# Recognition of a CdiI immunity protein by a helical minibinder

The surface covered by this binder combines an exposed strand edge, a small hydrophobic patch, one face of a helix and a scattering of arginines and lysines. It belongs to a CdiI family contact-dependent growth inhibition immunity protein from Providencia. All structures and binding effects described here come from computation, with no experimental measurement.

Target sequence: MSNSSTKESWVSIYFNEEYYFIHTISRYNLRVLDYKMPIYHFSKEVDTRELGKTIFLALDNSRIIDINTPEDIFSRDGVSLAYQKWIDDGKKICKSKNRKSFLLKMMLCHICREGDHIIITPTLHKKLETWTGDGFTEDDYIVLPDSVSDEELGEAIKEVLSRCRSVVK

Starting binder, 77 residues: MIKLEKAKKVIEILSKILGFSEEEFDELMKELEKYYEKNGGIKDPEEFVDFLYDVQEENGSDIFNGINYEDIKSLFD

Modelled complex:
Amino acid sequence: MSNSSTKESWVSIYFNEEYYFIHTISRYNLRVLDYKMPIYHFSKEVDTRELGKTIFLALDNSRIIDINTPEDIFSRDGVSLAYQKWIDDGKKICKSKNRKSFLLKMMLCHICREGDHIIITPTLHKKLETWTGDGFTEDDYIVLPDSVSDEELGEAIKEVLSRCRSVVK
Amino acid sequence: MIKLEKAKKVIEILSKILGFSEEEFDELMKELEKYYEKNGGIKDPEEFVDFLYDVQEENGSDIFNGINYEDIKSLFD
């Protein structure tokens, strides 16, 4: 397997000031939460090297889901159930009173590995469960070679998370 | 400014991709027409996606759970 190929890989990392949640994102017409892959979580005290290592692992799990291959059958219900399970589990992990308190301070970065580089993109928390690219340009992204260390990746992710914005109250 | 017919076409594309039920499709189309009548239109793809998620929240549906918001906006490219 060539990690320098043209294969694209995606991860979304959420952070609510207390815990990180790492989602493998795969492509089936649209980019979606891959409900067959694990969601990783860490407290905010996680070692930066371990954070970066886990992001590389989650990127390696990312795939192109082929609608013509029965083993890769996409299910909207599966994606939706996995998202709901993440919310339910995340509330327990964070000891959040409800869905709103779990998500209220949640920030999101997108991570894309393409060719020989990794692009980390901040977002705007625009509605309770919606994060958009509004108000950001390429000047706000961090672009790294895909050969960076785990620690360098973890530091860059923390930096881009600090660039995220919110209008949710 | 996004014309109503264009917004309807994008909903048709999403319906095929995400497998909307007849009820989900009809309700979303009804809400879109009401939105255009009340607000005079949708100015850009960001407002369109905001509209979709507002309708999902009001209806308590799960249509767009786990879907990348930016990929929906890209349907207007």
């Amino acid at each position: 397997m060539s990690n320098s190929s043209t294969k694209e890989s995606w991860v979304s990392i959420y952070f609510n000031e207390e815990y990180y949640f790492i989602h493998t994102i795969s492509r089936y017409n649209l980019r979606v939460l891959d409900y067959k892959m694990p969601i990783y979580h860490f407290s905010k005290e996680v070692d930066t090297r371990e954070l970066g290592k886990t992001i590389f692992l989650a990127l390696d799990n990312s795939r192109i889901i082929d609608i013509n291959t029965p083993e890769d059958i996409f299910s909207r219900d599966g994606v939706s159930l996995a998202y709901q399970k993440w919310i339910d589990d995340g509330k327990k992990i964070c000891k959040s009173k409800n869905r709103k308190s779990f998500l209220l301070k949640m920030m999101l970065c997108h991570i894309c590995r393409e060719g020989d580089h990794i692009i980390i993109t901040p977002t705007l928390h625009k509605k309770l469960e919606t994060w958009t690219g509004d108000g950001f340009t390429e000047d706000d992204y961090i672009v790294l070679p895909d050969s960076v260390s785990d620690e360098e990746l973890g530091e860059a992710i923390k930096e881009v998370l600090s660039r995220c914005r919110s209008v949710v109250k | 400014m996004i014309k109503l017919e264009k917004a309807k076409k994008v909903i048709e594309i999403l319906s095929k991709i995400l497998g909307f039920s007849e009820e989900e499709f009809d309700e979303l189309m009804k809400e879109l027409e009401k939105y255009y009548e009340k607000n005079g239109g949708i100015k850009d793809p960001e407002e369109f996606v905001d509209f979709l998620y507002d309708v999902q929240e009001e209806n308590g549906s799960d249509i767009f759970n786990g879907i990348n918001y930016e990929d929906i906006k890209s349907l207007f490219d």

Binder Gly66 and Asn68 form backbone hydrogen bonds with the strand at target Leu33 and Arg31. Binder Ile17 and Ile67 rest against target Leu30, with salt bridges farther out. Each variant is built from and compared with the reference, the best design so far, which is initially the starting binder. Residues belong to the binder unless assigned to the target.

## 1. Positions 65 and 71

Swapping asparagine 65 to serine and aspartate 71 to asparagine has a negative predicted effect. Ser65 still meets target Tyr83 but loses the hydrogen bond to target Ser80, as does Asp62. Asn71 keeps its bond to the backbone of target Arg31 but, being neutral, gives up the salt bridge. Either swap could be responsible.

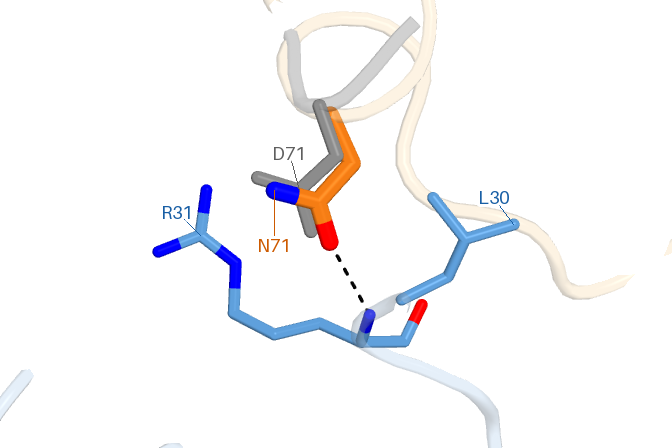
Aspartate 71 to asparagine beside target Leu30 and Arg31, with the old side chain gray, the new one orange and target residues blue. In every panel, a dashed line is a polar contact in that particular model; some don't hold up in repeat predictions, and the text doesn't count them.

## 2. Positions 18 and 53

For leucine 18 to tyrosine with tyrosine 53 to glutamate, the predicted effect is strongly negative. In the reference, Leu18 only grazes target Leu30 and Arg76, and Tyr53 grazes target Thr130. The variant cannot be placed reliably, and such light contacts do not explain so large a loss.

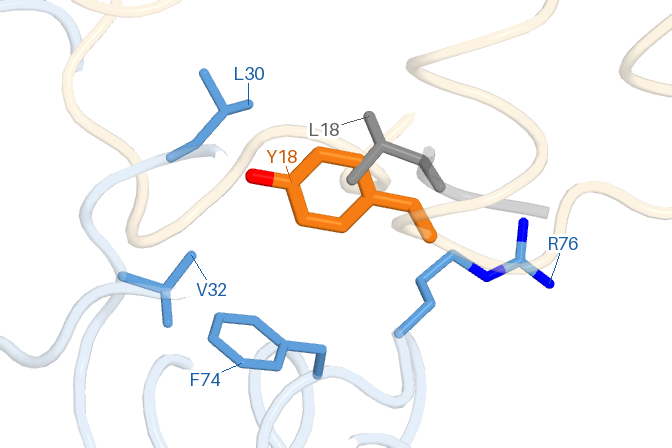
Leucine 18 to tyrosine among target Leu30, Val32, Phe74 and Arg76.

## 3. Positions 63 and 70

Isoleucine 63 to glutamine and glutamate 70 to tyrosine give a negative predicted effect. Position 63 stays at the fringe of target Arg76. Tyr70 lies against target His110 and removes a like charge near target Asp134, but forfeits a hydrogen bond to the backbone of target Gly133. That loss, or looser packing around target Ser80, may outweigh the gains.

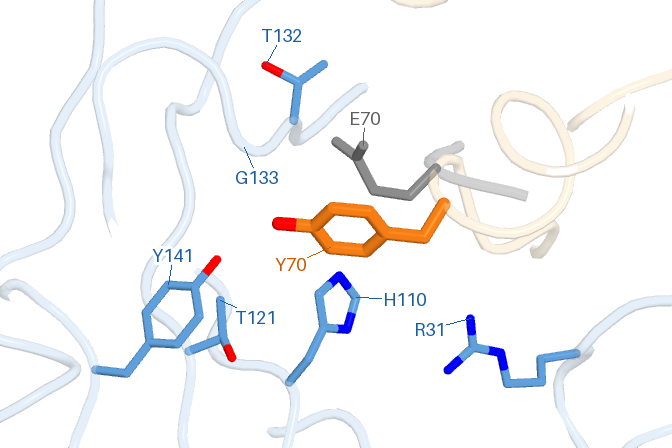
Glutamate 70 to tyrosine near target Arg31, His110 and Gly133.

## 4. Positions 70 and 73

With glutamate 70 to glutamine and lysine 73 to asparagine, the predicted effect is negative. Gln70 loses the bond to target Gly133, and the short, neutral Asn73 cannot replace the salt bridge to target Asp134. Tyr69 takes over bonding to target Gly133, apparently without making up the difference.

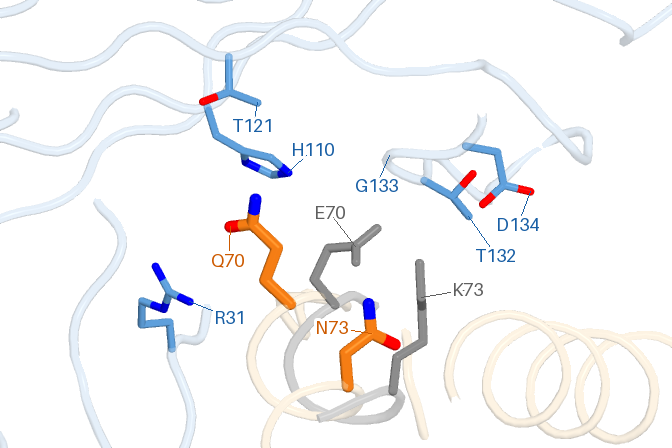
Glutamate 70 to glutamine and lysine 73 to asparagine, with target His110, Gly133 and Asp134.

## 5. Positions 24 and 70

This variant combines glutamate 24 to lysine with glutamate 70 to valine, and its predicted effect is negative. Its position on the target is uncertain. Lysine would bring a like charge to target Arg76, formerly a salt-bridge partner, while valine's side chain cannot hydrogen-bond to target Gly133.

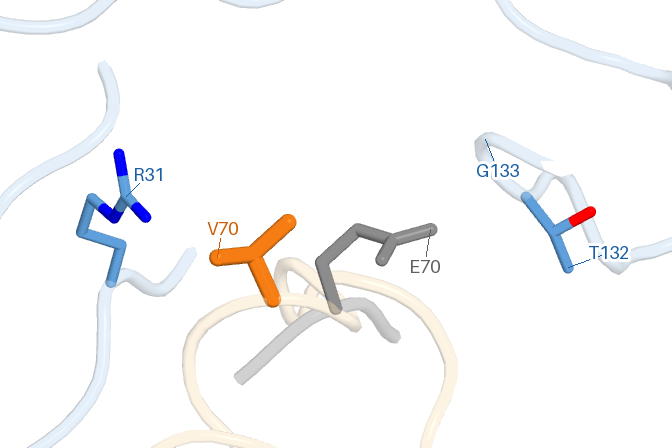
Glutamate 70 to valine beside target Arg31, Thr132 and Gly133.

## 6. Positions 18 and 71

Leucine 18 to aspartate, paired with aspartate 71 to glutamate, has a strongly negative predicted effect. No dependable arrangement emerges. Asp18 would put a charge near hydrophobic target Leu30, and Glu71, though still acidic, may be too long to preserve the bond to the backbone of target Arg31.

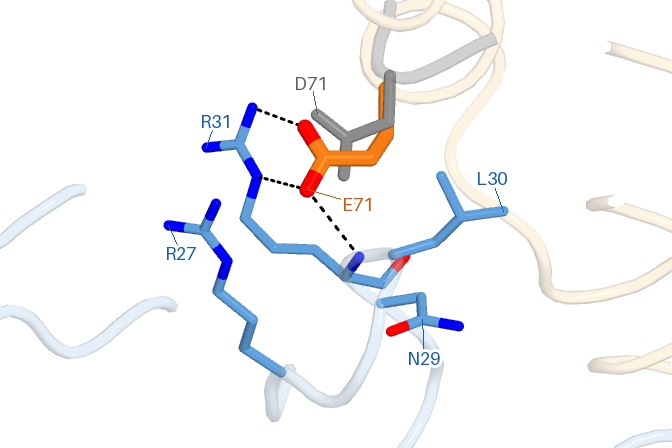
Aspartate 71 to glutamate near target Asn29, Leu30 and Arg31.

## 7. Positions 66 and 71

The swaps are glycine 66 to valine and aspartate 71 to glutamine; the predicted effect is strongly negative. The new contacts cannot be assigned with confidence. Glycine permits backbone angles that branched valine resists, so pairing with target Leu33 may suffer. Gln71 also adds length and removes charge beside target Arg31.

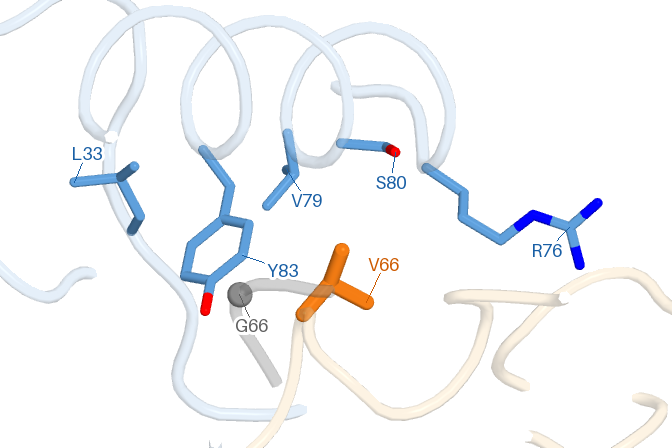
Glycine 66 to valine among target Leu33, Val79, Ser80 and Tyr83.

## 8. Positions 63 and 71

Together, isoleucine 63 to tyrosine and aspartate 71 to isoleucine produce a strongly negative predicted effect. The binder's placement is unresolved. Ile71 has no polar side-chain group to offer the backbone of target Arg31, a plausible cost, although the bulkier Tyr63 near target Arg76 may contribute.

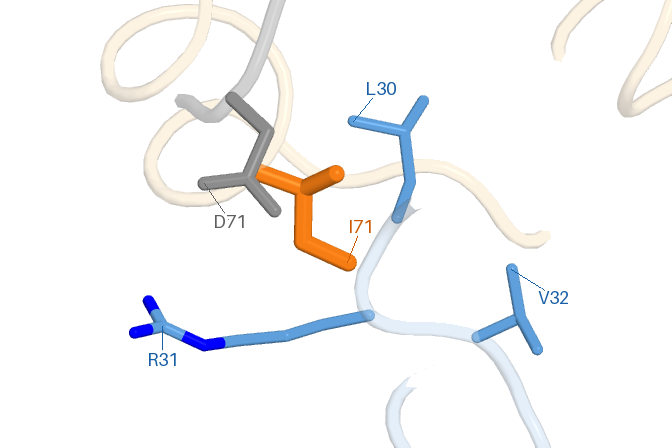
Aspartate 71 to isoleucine beside target Leu30, Arg31 and Val32.

## 9. Positions 46 and 73

The predicted effect of glutamate 46 to lysine with lysine 73 to threonine is negative. Lys46 removes a like-charge pairing with target Asp134 but scarcely reaches that residue, while Thr73 abandons the salt bridge to it. The binder also shifts and loses packing at target Ser80, so the cost may be spread across the interface.

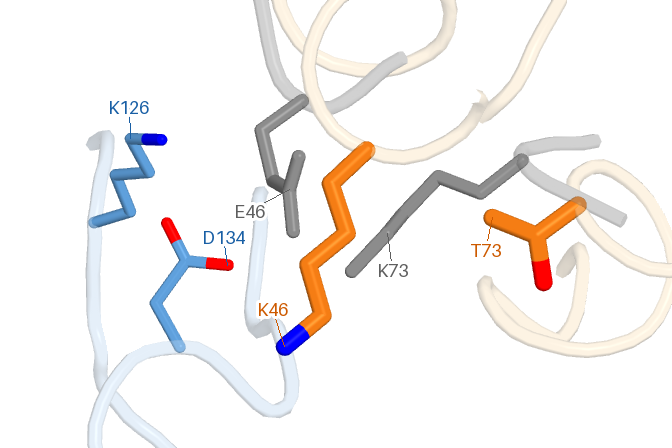
Glutamate 46 to lysine and lysine 73 to threonine, with target Lys126 and Asp134.

## 10. Positions 17 and 73

Isoleucine 17 to valine accompanies lysine 73 to leucine, with a negative predicted effect. The modelled complex is too uncertain to read. The smaller Val17 would probably cover less of target Asn29 and Leu30, and Leu73 cannot form a salt bridge with target Asp134.

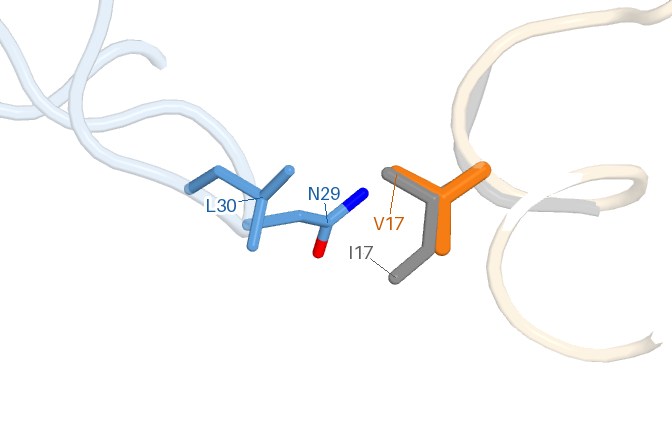
Isoleucine 17 to valine near target Asn29 and Leu30, with the variant laid onto the reference's pose.

## 11. Positions 62 and 65

For aspartate 62 to threonine with asparagine 65 to tyrosine, the predicted effect is strongly positive. Tyr65 gives up asparagine's hydrogen bond to target Ser80, but lies along the target helix at Ser80, Tyr83 and now Gln84, and hydrogen-bonds to target Arg99. Thr62 bonds to target Ser80 through its own backbone. A broad ring with a polar tip seems well suited to this helix face, though neither swap is tested alone. This variant becomes the reference.

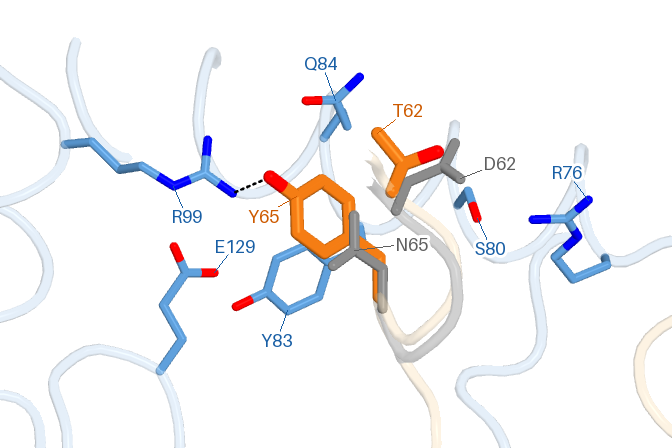
Asparagine 65 to tyrosine and aspartate 62 to threonine, with target Ser80, Tyr83, Gln84 and Arg99.

## 12. Positions 17 and 50

Swapping isoleucine 17 to arginine and aspartate 50 to lysine has a strongly negative predicted effect. No trustworthy placement is found. Arg17 would bring charge to the hydrophobic contact at target Leu30, and Lys50 would replace a salt bridge to target Lys126 with likely repulsion.

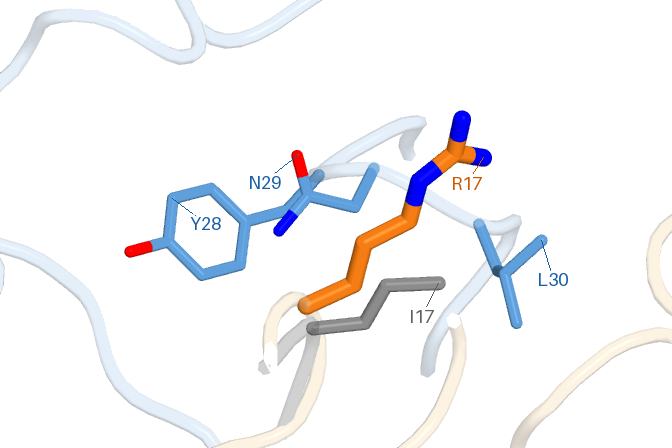
Isoleucine 17 to arginine beside target Tyr28, Asn29 and Leu30.

## 13. Positions 63 and 69

With isoleucine 63 to glutamine and tyrosine 69 to lysine, the predicted effect is negative. Position 63 still only brushes target Arg76. Tyr69 spans target Thr130 and Thr132, whereas Lys69 meets only the former. The lost ring may matter, but Gln63 also appears in variant 3 and could carry its own cost.

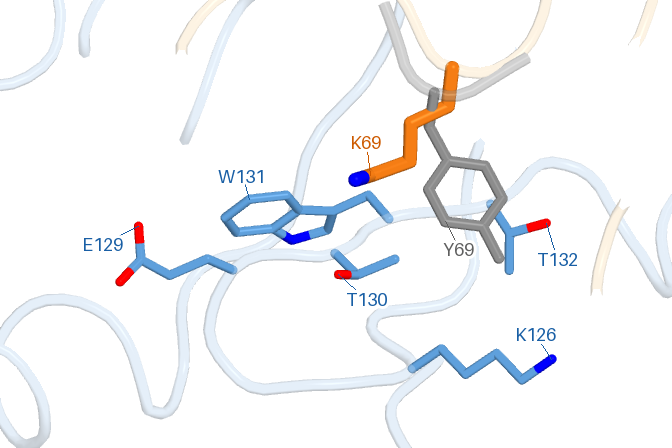
Tyrosine 69 to lysine near target Lys126, Thr130 and Thr132.

## 14. Positions 17 and 67

Isoleucine 17 to leucine and isoleucine 67 to leucine yield a negative predicted effect. Leu17 still touches target Asn29 and Leu30, while Leu67 keeps target Val32 but loses target Leu30. Since the side chains are isomers, this patch appears sensitive to shape as well as hydrophobicity.

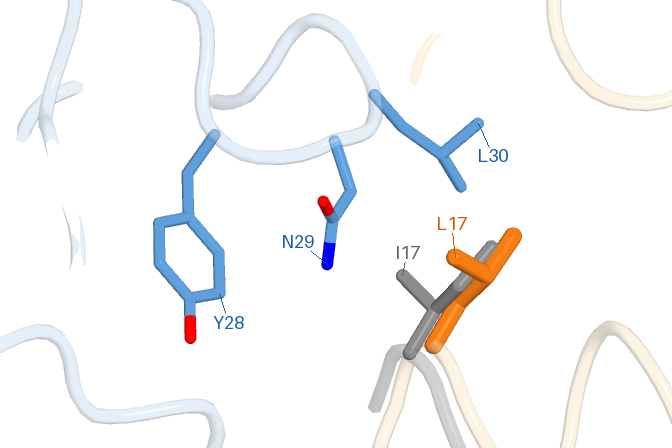
Isoleucine 17 to leucine beside target Tyr28, Asn29 and Leu30.

## 15. Positions 14 and 24

The predicted effect of leucine 14 to valine with glutamate 24 to lysine is strongly negative. Val14 loses a glancing contact with target Leu30, the salt bridge to target Arg76 disappears, and Tyr65 no longer rests on target Ser80. The same charge reversal occurs in variant 5, which suggests, without isolating it, a preference for an acid at position 24.

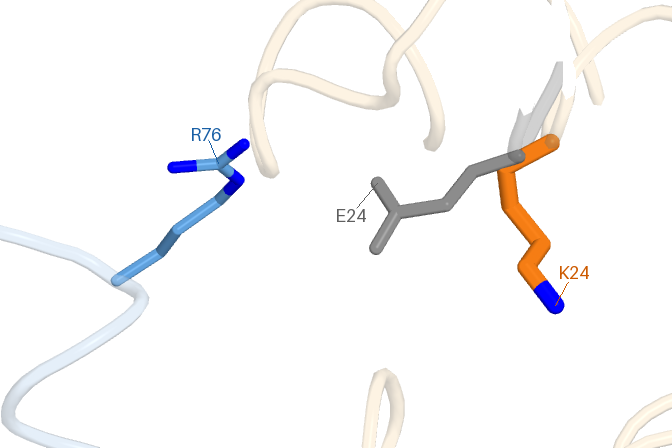
Glutamate 24 to lysine opposite target Arg76.

## 16. Positions 53 and 71

This variant combines tyrosine 53 to phenylalanine with aspartate 71 to serine, and its predicted effect is positive. Phe53 sits more loosely against target Thr130. Ser71 loses the salt bridge to target Arg31 but keeps the hydrogen bond to its backbone, and Leu14 and Leu18 close onto target Leu30.

A small polar residue may let the binder settle closer, consistent with the setbacks involving larger asparagine, glutamate, glutamine and isoleucine here. Phe53 may also contribute, and both swaps pass into the new reference.

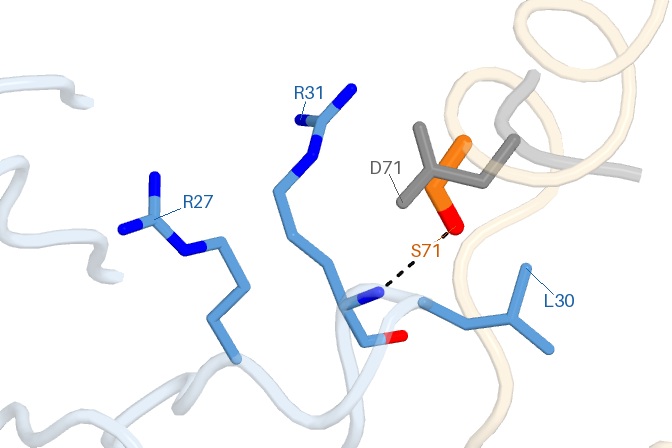
Aspartate 71 to serine near target Arg27, Leu30 and Arg31.

## 17. Positions 18 and 63

Leucine 18 to methionine, paired with isoleucine 63 to phenylalanine, has a negative predicted effect. Met18 keeps target Leu30 but trades target Phe74 for target Arg76, which Phe63 merely skims. Leu14 withdraws from target Leu30 and Ile17 from target Tyr28, suggesting a poorer fit along the binder's first helix.

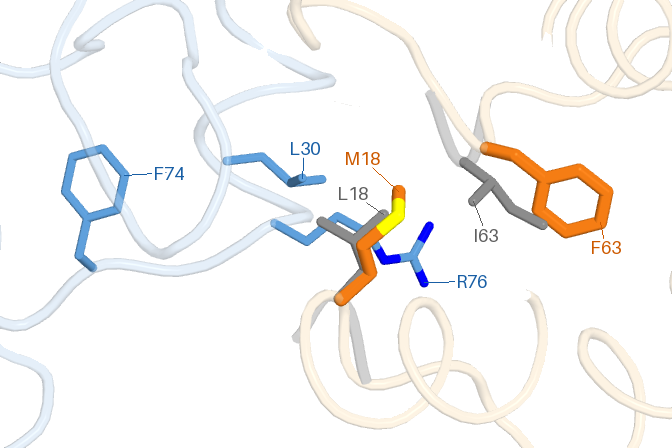
Leucine 18 to methionine and isoleucine 63 to phenylalanine, with target Leu30, Phe74 and Arg76.

## The resulting design

The best design overall is variant 16, which carries Phe53, Thr62, Tyr65 and Ser71. Relative to the start, their combined predicted effect is strongly positive.

Final sequence: MIKLEKAKKVIEILSKILGFSEEEFDELMKELEKYYEKNGGIKDPEEFVDFLFDVQEENGSTIFYGINYESIKSLFD

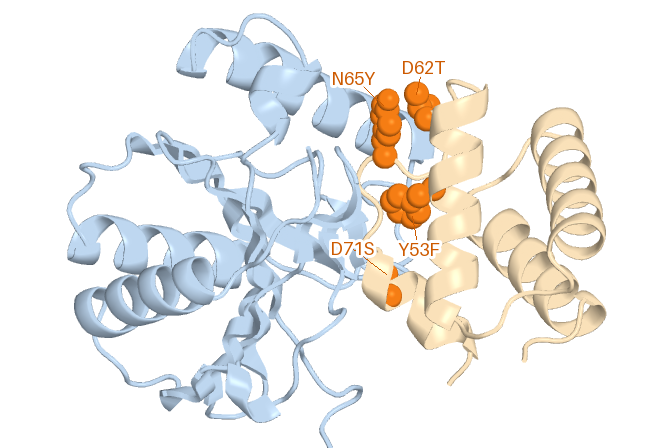
The final complex, with the target pale blue, the binder pale orange and side chains that differ from the start as orange spheres.

## What this target wants from a binder

Because the swaps come in pairs, preferences at single positions remain inferences. At the center, the predictions favor a closely fitted hydrophobic cluster around target Leu30, made of Leu14, Ile17, Leu18, Ile67 and Leu75. Beside it, they favor retaining the backbone pairing of Gly66 and Asn68 with the target strand. Position 71 appears to suit a small side chain that hydrogen-bonds to the backbone of target Arg31, and its charge is dispensable.

On the flanks, the predictions favor tyrosine at 65, accompanied by Thr62, against the target helix, and tyrosine at 69 across target Thr130 and Thr132. Acids at 24, 46, 50 and 54 complement target Arg76, Lys126 and Lys127, while Glu70 bonds to the backbone of target Gly133. The changes to avoid, as modelled, are charges or altered branching in the hydrophobic cluster, bulk at 66 or 71, and positive residues facing the target's basic side chains.